The target was a MarR-family DNA-binding transcriptional regulator from Pseudomonadota: MQLSFALYGATGRVIRLHKPFLEPLGLTFPQYLVMLELFSRTPQSVGELGNALSMDTGTITPLLKRLQASGMVTRQRDLSDERRVLVDLTPEGESKRRDVWSVTEKIKAACELDEQGIIALRDTLRGLGYPRQD

The starting design was a 71-residue minibinder: EDLKKIPIKKFEERLMEGDIDFDDEEDEDVKYALRLLDAVDNGDEEVSLLFFRMMVGALLRWLRALYFFDQ

Predicted structure:
Amino acid sequence: MQLSFALYGATGRVIRLHKPFLEPLGLTFPQYLVMLELFSRTPQSVGELGNALSMDTGTITPLLKRLQASGMVTRQRDLSDERRVLVDLTPEGESKRRDVWSVTEKIKAACELDEQGIIALRDTLRGLGYPRQD
Amino acid sequence: EDLKKIPIKKFEERLMEGDIDFDDEEDEDVKYALRLLDAVDNGDEEVSLLFFRMMVGALLRWLRALYFFDQ
């Protein structure tokens, strides 16, 4: 089995595994990632969120617009720097904190990953010698 | 070509949303994914670079959420 097929399968399984836990919350997988980041630090600019999640503007902006439309976040121009848009949690978004954390715990249990396993896998993926844009 | 760059980006967006049922052989996204894998297996360097970047990136984002959030 080729490494490409193994990565494809692992990525698809991991993301799809979240779906039954995230659907009751009204969140897609990338929206879940955004919510977790905001739970750790809010408000953040769109640029800061994109950097934290390694998502370019074309990827993260639609995610934030959908989260705003569902009442989870606000997006407001930074009054001190009009080139920045700040993202903050609404009371509704904040109320999801415990439920979103529960998803993370369920996924860790379903994947049978402990902390050492997570670190080892992260290091392995970072060490893959595939060509980059640099 | 446009097929390799534009469709891969749109596929990545749908993959990240979790809307692809990998067991549905008639799903257009699954059919597209199998064509990408075939191109990677046949040594298409451009498709290979985009594919690995997409897959590894998604997994690293997931692990960031698990590890950082659990700290």

The site was mostly helical. The binder's third helix lay against a largely nonpolar surface that included target Leu7, Thr11, Val14, Leu121 and Leu125, and reached charged target residues such as Glu37 and Lys108. Its first two helices and the loop between them met the target mainly from Ser4 to Arg16. The structures and outcomes described here were all computed, so every statement about binding is a prediction.

## Variant 1: M55L+R61L+F69M

M55L+R61L+F69M, all in helix 3, scored below the starting design, the first template. Met55 had touched target Leu7, Tyr8 and Thr11, Arg61 had hydrogen-bonded to the backbone of target Leu53 and Ser54, and Phe69 had rested against target Trp101. Leucine cannot make those hydrogen bonds, but the variant could not be placed reliably and no single substitution can be blamed.

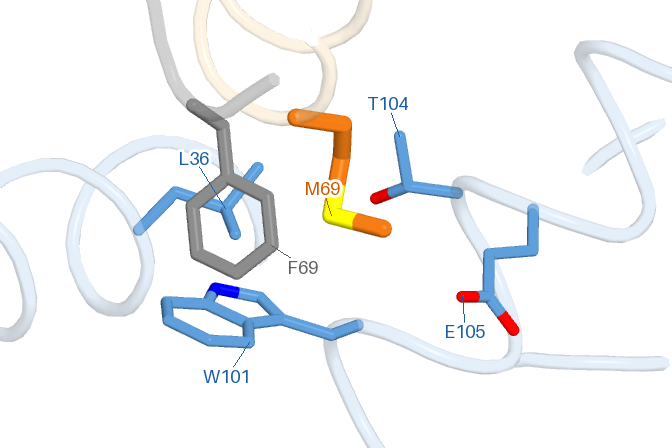
F69M near target Leu36, Trp101 and Thr104, with the old side chain gray, the new one orange and target residues blue. Only one of the repeated predictions is pictured each time, with dashes for its possible hydrogen bonds; some don't hold up in repeat predictions, and the text doesn't count them.

## Variant 2: L59E

L59E scored far below the template. Leu59, in helix 3, had sat against target Thr11 and Leu125. The variant's pose was uncertain, but burying a carboxylate on that surface was probably costly.

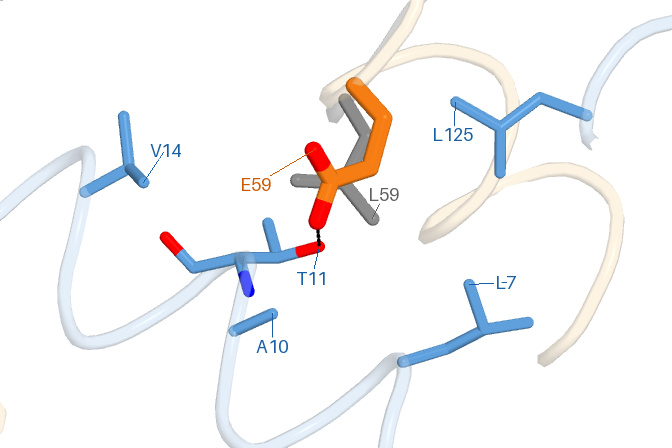
L59E among target Leu7, Thr11, Val14 and Leu125.

## Variant 3: I20V

The loop substitution I20V scored about level with the template and was not kept. Ile20 had only grazed target Arg16 and valine made no consistent contact, so there was apparently little to lose.

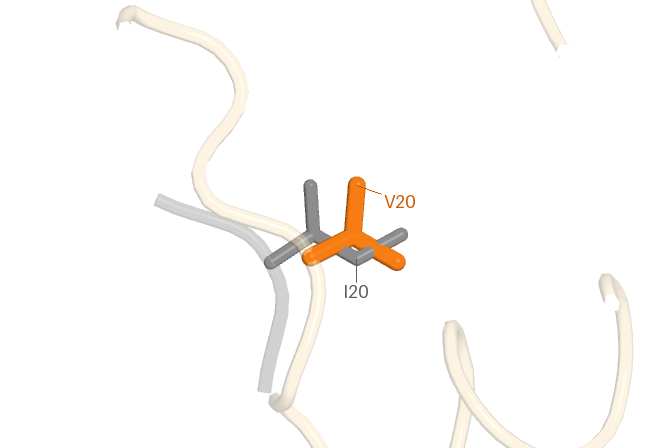
I20V, with no target residue close enough to draw.

## Variant 4: L63T

L63T, in helix 3, made little difference and was set aside. Threonine, though smaller and more polar, kept leucine's contacts with target Leu121 and Arg122. Elsewhere, binder Asp23 lost its salt bridge to target Arg16.

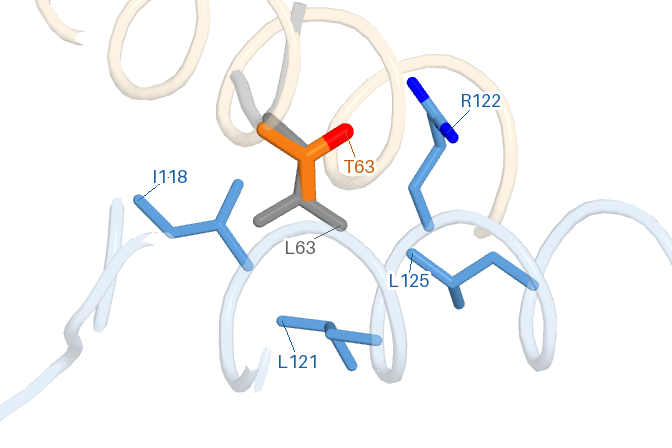
L63T beside target Leu121 and Arg122.

## Variant 5: D70E

D70E, at the end of helix 3, roughly matched the template without replacing it. The longer acid preserved the salt bridge to target Lys108 but also approached the like-charged target Glu115.

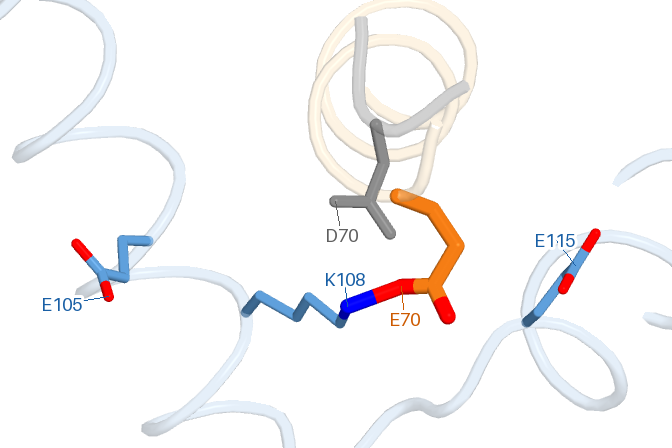
D70E with target Lys108 and Glu115.

## Variant 6: L15F

L15F scored above the template and took its place. In helix 1, leucine had reached only target Ile15, whereas phenylalanine also covered Tyr8, Thr11 and Gly12. Glycine leaves a helix surface open, which may suit a broad ring. Binder Arg53 also gained a salt bridge to target Asp56.

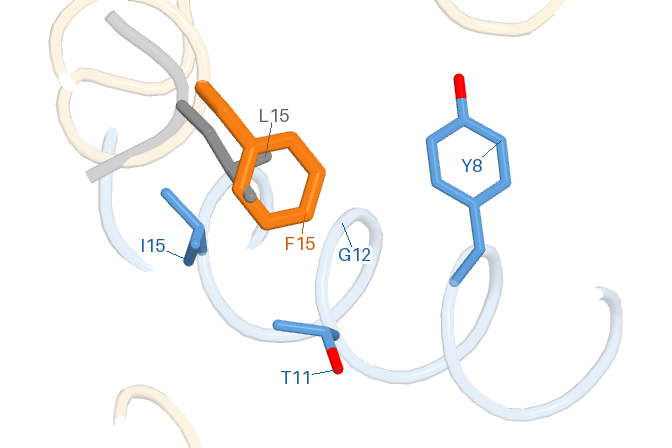
L15F beside target Tyr8, Thr11, Gly12 and Ile15.

## Variant 7: R53F+M55E+L59N

R53F+M55E+L59N scored far below the new template, with no dependable pose. These helix 3 substitutions removed the arginine paired with target Asp56 and put polar groups where Met55 and Leu59 had met target Leu7, Val14 and Leu125. Lost hydrophobic packing would fit the L59E result, although the effects were not separated.

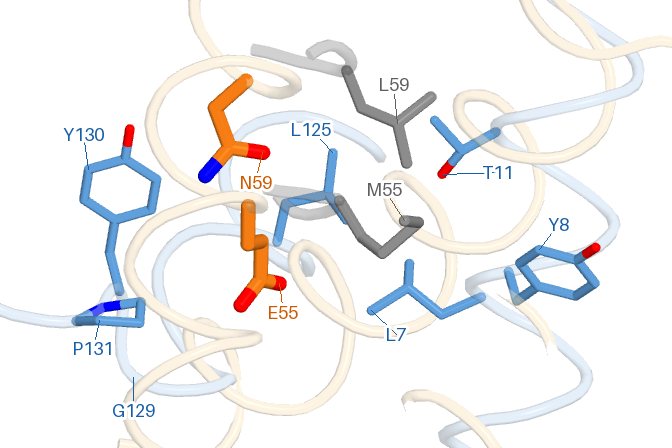
M55E+L59N laid onto the template's pose, near target Leu7, Tyr8, Thr11 and Leu125.

## Variant 8: A33S+L60F+R64Y

A33S+L60F+R64Y came in below the template. Ser33, in helix 2, added a hydrogen bond to target Tyr8. In helix 3, Phe60 lost leucine's contact with target Leu125, and Tyr64 replaced a salt bridge to target Glu37 with a hydrogen bond. Binder Phe15 also slipped off target Tyr8 and Gly12. Together, the losses may have outweighed the gains.

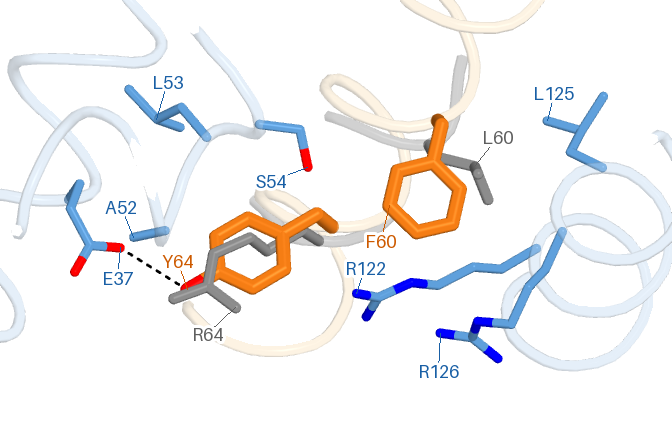
L60F+R64Y with target Glu37, Leu53, Arg122 and Leu125.

## Variant 9: G18D+M55Y+D70N

With G18D+M55Y+D70N, the design scored far below the template. The backbone of loop residue Gly18 had hydrogen-bonded to target Lys19, and Asp70 had lain near target Glu115. Aspartate may have strained the loop, or Tyr55 may have crowded target Leu7 and Tyr8, but the model was too uncertain to tell.

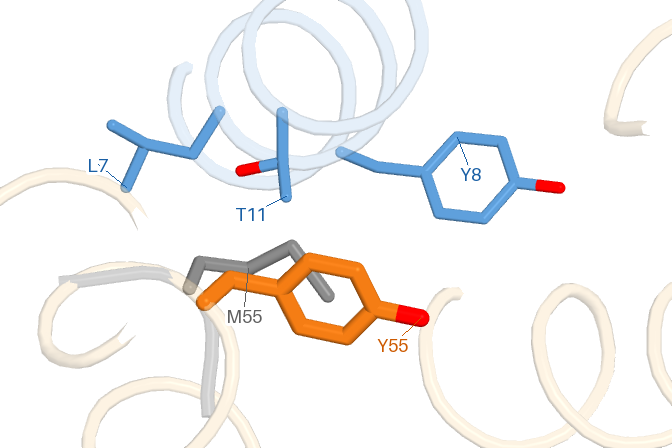
M55Y near target Leu7, Tyr8 and Thr11.

## Variant 10: L63K

L63K scored far below the template and could not be positioned with confidence. Leu63 had nestled among target Ile118, Leu121 and Arg122. Since neutral threonine was tolerated, the likely problem was a positive charge beside nonpolar groups and an arginine.

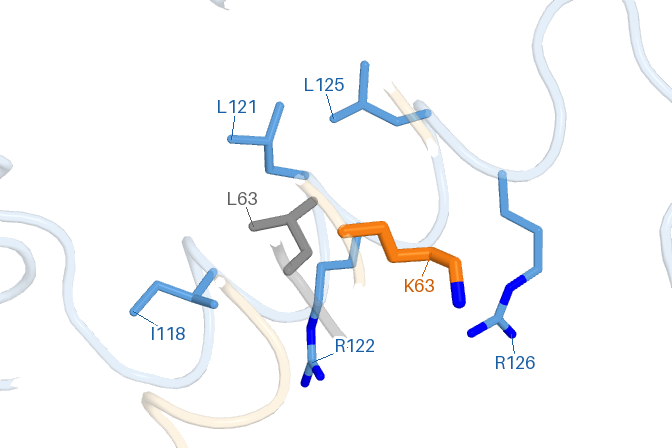
L63K among target Ile118, Leu121 and Arg122.

## Variant 11: G18S+D41E+L60V

G18S+D41E+L60V scored below the template. Ser18 gave up the loop's hydrogen bond to target Lys19, while Glu41 in helix 2 added one to target Gln2. The shorter Val60 exchanged target Arg122 for Tyr130, and binder Phe15 again lost target Tyr8 and Gly12. Any of these shifts could have contributed.

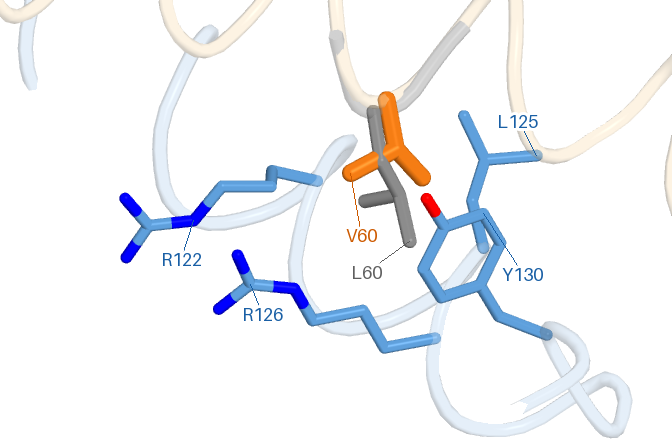
L60V with target Arg122, Leu125, Arg126 and Tyr130.

## Variant 12: L63M

L63M landed below the template. Methionine held on to target Ile118 and Leu121 but not Arg122, and binder Trp62 lost touch with target Leu113. Leucine and threonine had both reached target Arg122, suggesting that a compact, branched side chain fitted better.

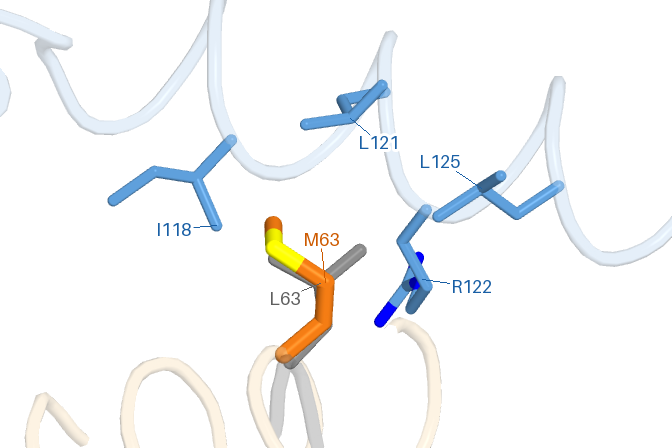
L63M near target Ile118, Leu121 and Arg122.

## Variant 13: D19N+A33T+V40E

D19N+A33T+V40E scored far below the template, leaving its placement unresolved. Loop residue Asp19 had formed a salt bridge with target Lys19, while Ala33 and Val40 in helix 2 had touched target Tyr8 and Ser4, respectively. The lost charge pair, added bulk or a buried acid could each have mattered.

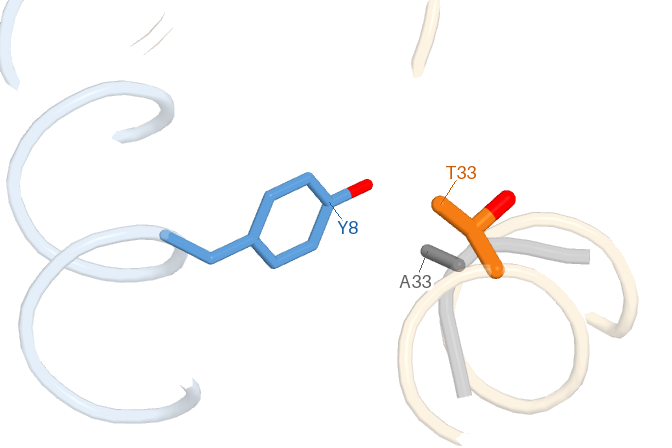
A33T beside target Tyr8.

## Variant 14: F22P

F22P scored far above the template and was carried forward. In the loop, phenylalanine had touched target Tyr8, Gly12 and Arg16, and proline kept only the last. Binder Trp62 gained a hydrogen bond to target His18, while binder Arg53 lost its salt bridge. These contacts do not explain so large a gain, though proline may have stiffened the loop in a useful shape.

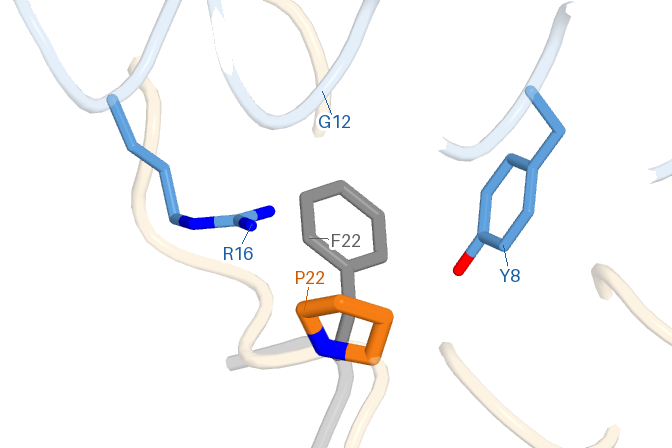
F22P with target Tyr8, Gly12 and Arg16.

## Variant 15: L37I

L37I scored about the same as the template, which stayed in place. From helix 2, both isomers lay against target Ser4, Phe5 and Tyr8, a patch that seemed indifferent to their branching.

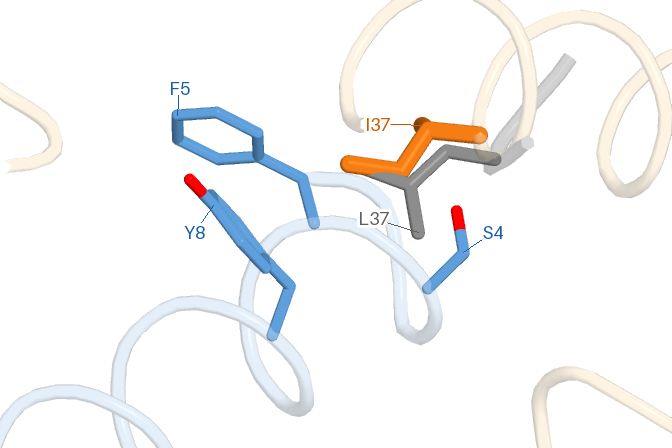
L37I beside target Ser4, Phe5 and Tyr8.

## Variant 16: L60R

L60R fell far below the template. Leucine had contacted target Arg122, Leu125 and Arg126, and arginine retained only Leu125. A nonpolar side chain can lie along the carbon stems of those target arginines, whereas another positive charge was probably repelled.

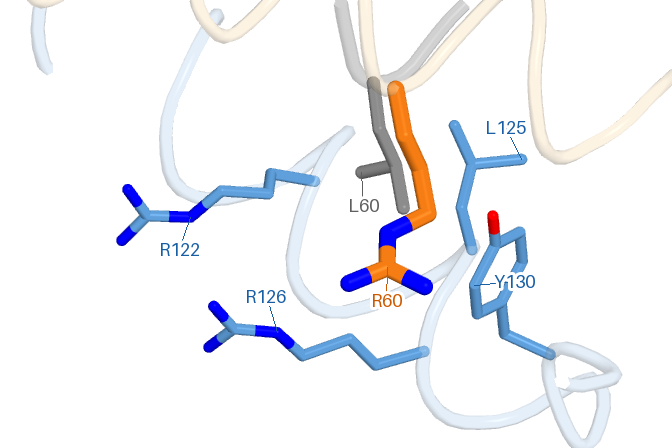
L60R among target Arg122, Leu125 and Arg126.

## Variant 17: R53A

R53A scored on a par with the template and was not adopted. Arg53 no longer had a stable partner and alanine merely brushed target Tyr130, so this helix 3 position appeared to contribute little.

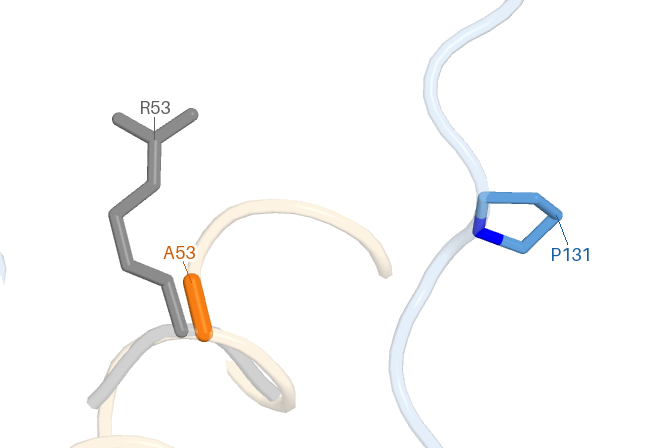
R53A near target Pro131.

## Variant 18: I20V+V30N+L37I

I20V+V30N+L37I scored above the template and replaced it. In helix 2, Val30 had made no lasting contact, but Asn30 touched target Tyr8 and hydrogen-bonded to it. Ile37 kept leucine's partners, and a backbone hydrogen bond to target Arg16 passed from binder position 20 to Gly18. Because I20V and L37I had each been neutral alone (I20V on an earlier template), Asn30 was the likeliest contributor, though it was never isolated.

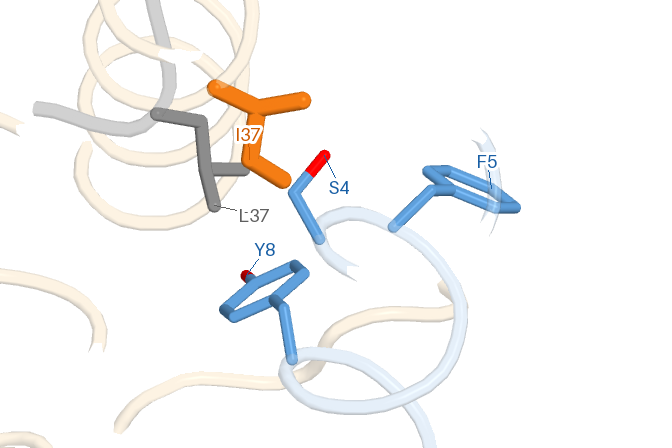
L37I with target Ser4, Phe5 and Tyr8.

## Variant 19: R61F

R61F scored below the template. From helix 3, the ring still touched target Leu33 and Leu53, but it lost target Met55 and arginine's hydrogen bonds to the backbone of target Leu53 and Ser54. That backbone probably favored a hydrogen-bond donor, consistent with the variant containing R61L.

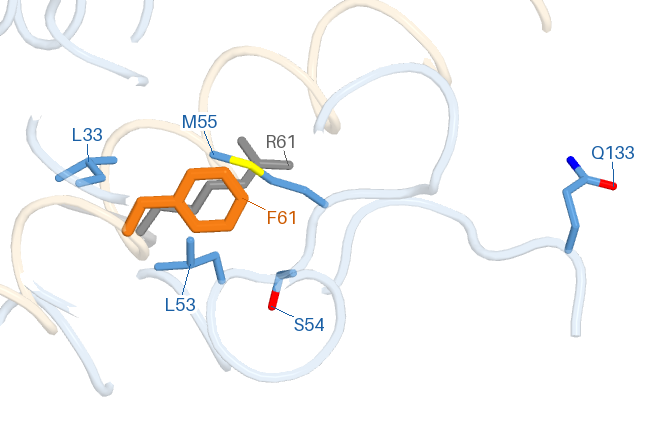
R61F near target Leu33, Leu53, Ser54 and Met55.

## The final design

The best design was variant 18, carrying L15F+I20V+F22P+V30N+L37I. It scored far above the start, and its interface was confidently predicted.

Its sequence was: EDLKKIPIKKFEERFMEGDVDPDDEEDEDNKYALRLIDAVDNGDEEVSLLFFRMMVGALLRWLRALYFFDQ

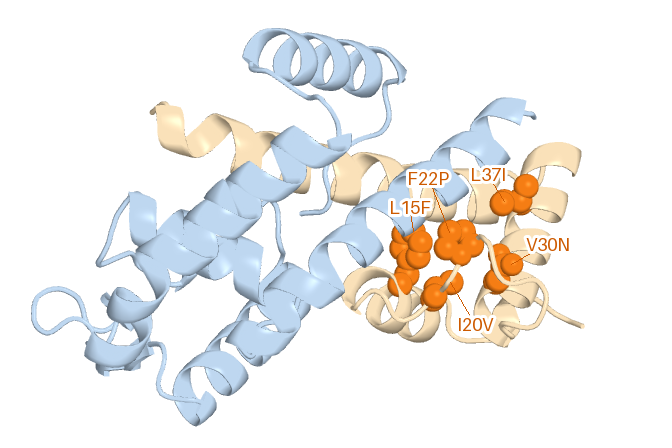
The final complex, with the target pale blue, the binder pale orange and side chains that differ from the start as orange spheres.

## What this target wants

The predictions favored a nonpolar face on binder helix 3, with Met55, Leu59, Leu60 and Leu63 covering the target from Leu7 and Thr11 across to Leu121 and Leu125. Binder Trp62, never varied, both filled space and hydrogen-bonded to target His18. Alongside, binder Arg61 donated hydrogen bonds to the target backbone, and binder Arg64 paired with target Glu37.

Around target Tyr8 and Gly12, the models preferred a binder with an aromatic ring at position 15, proline at 22 and probably a hydrogen-bonding side chain at 30. Binder positions 20, 37 and 70 tolerated conservative substitutions, and 53 accepted alanine.

Above all, the predictions argued against charge on the binder's nonpolar face, whether glutamate at 59, arginine at 60 or lysine at 63. They also disfavored methionine at 63 and a nonpolar replacement for Arg61.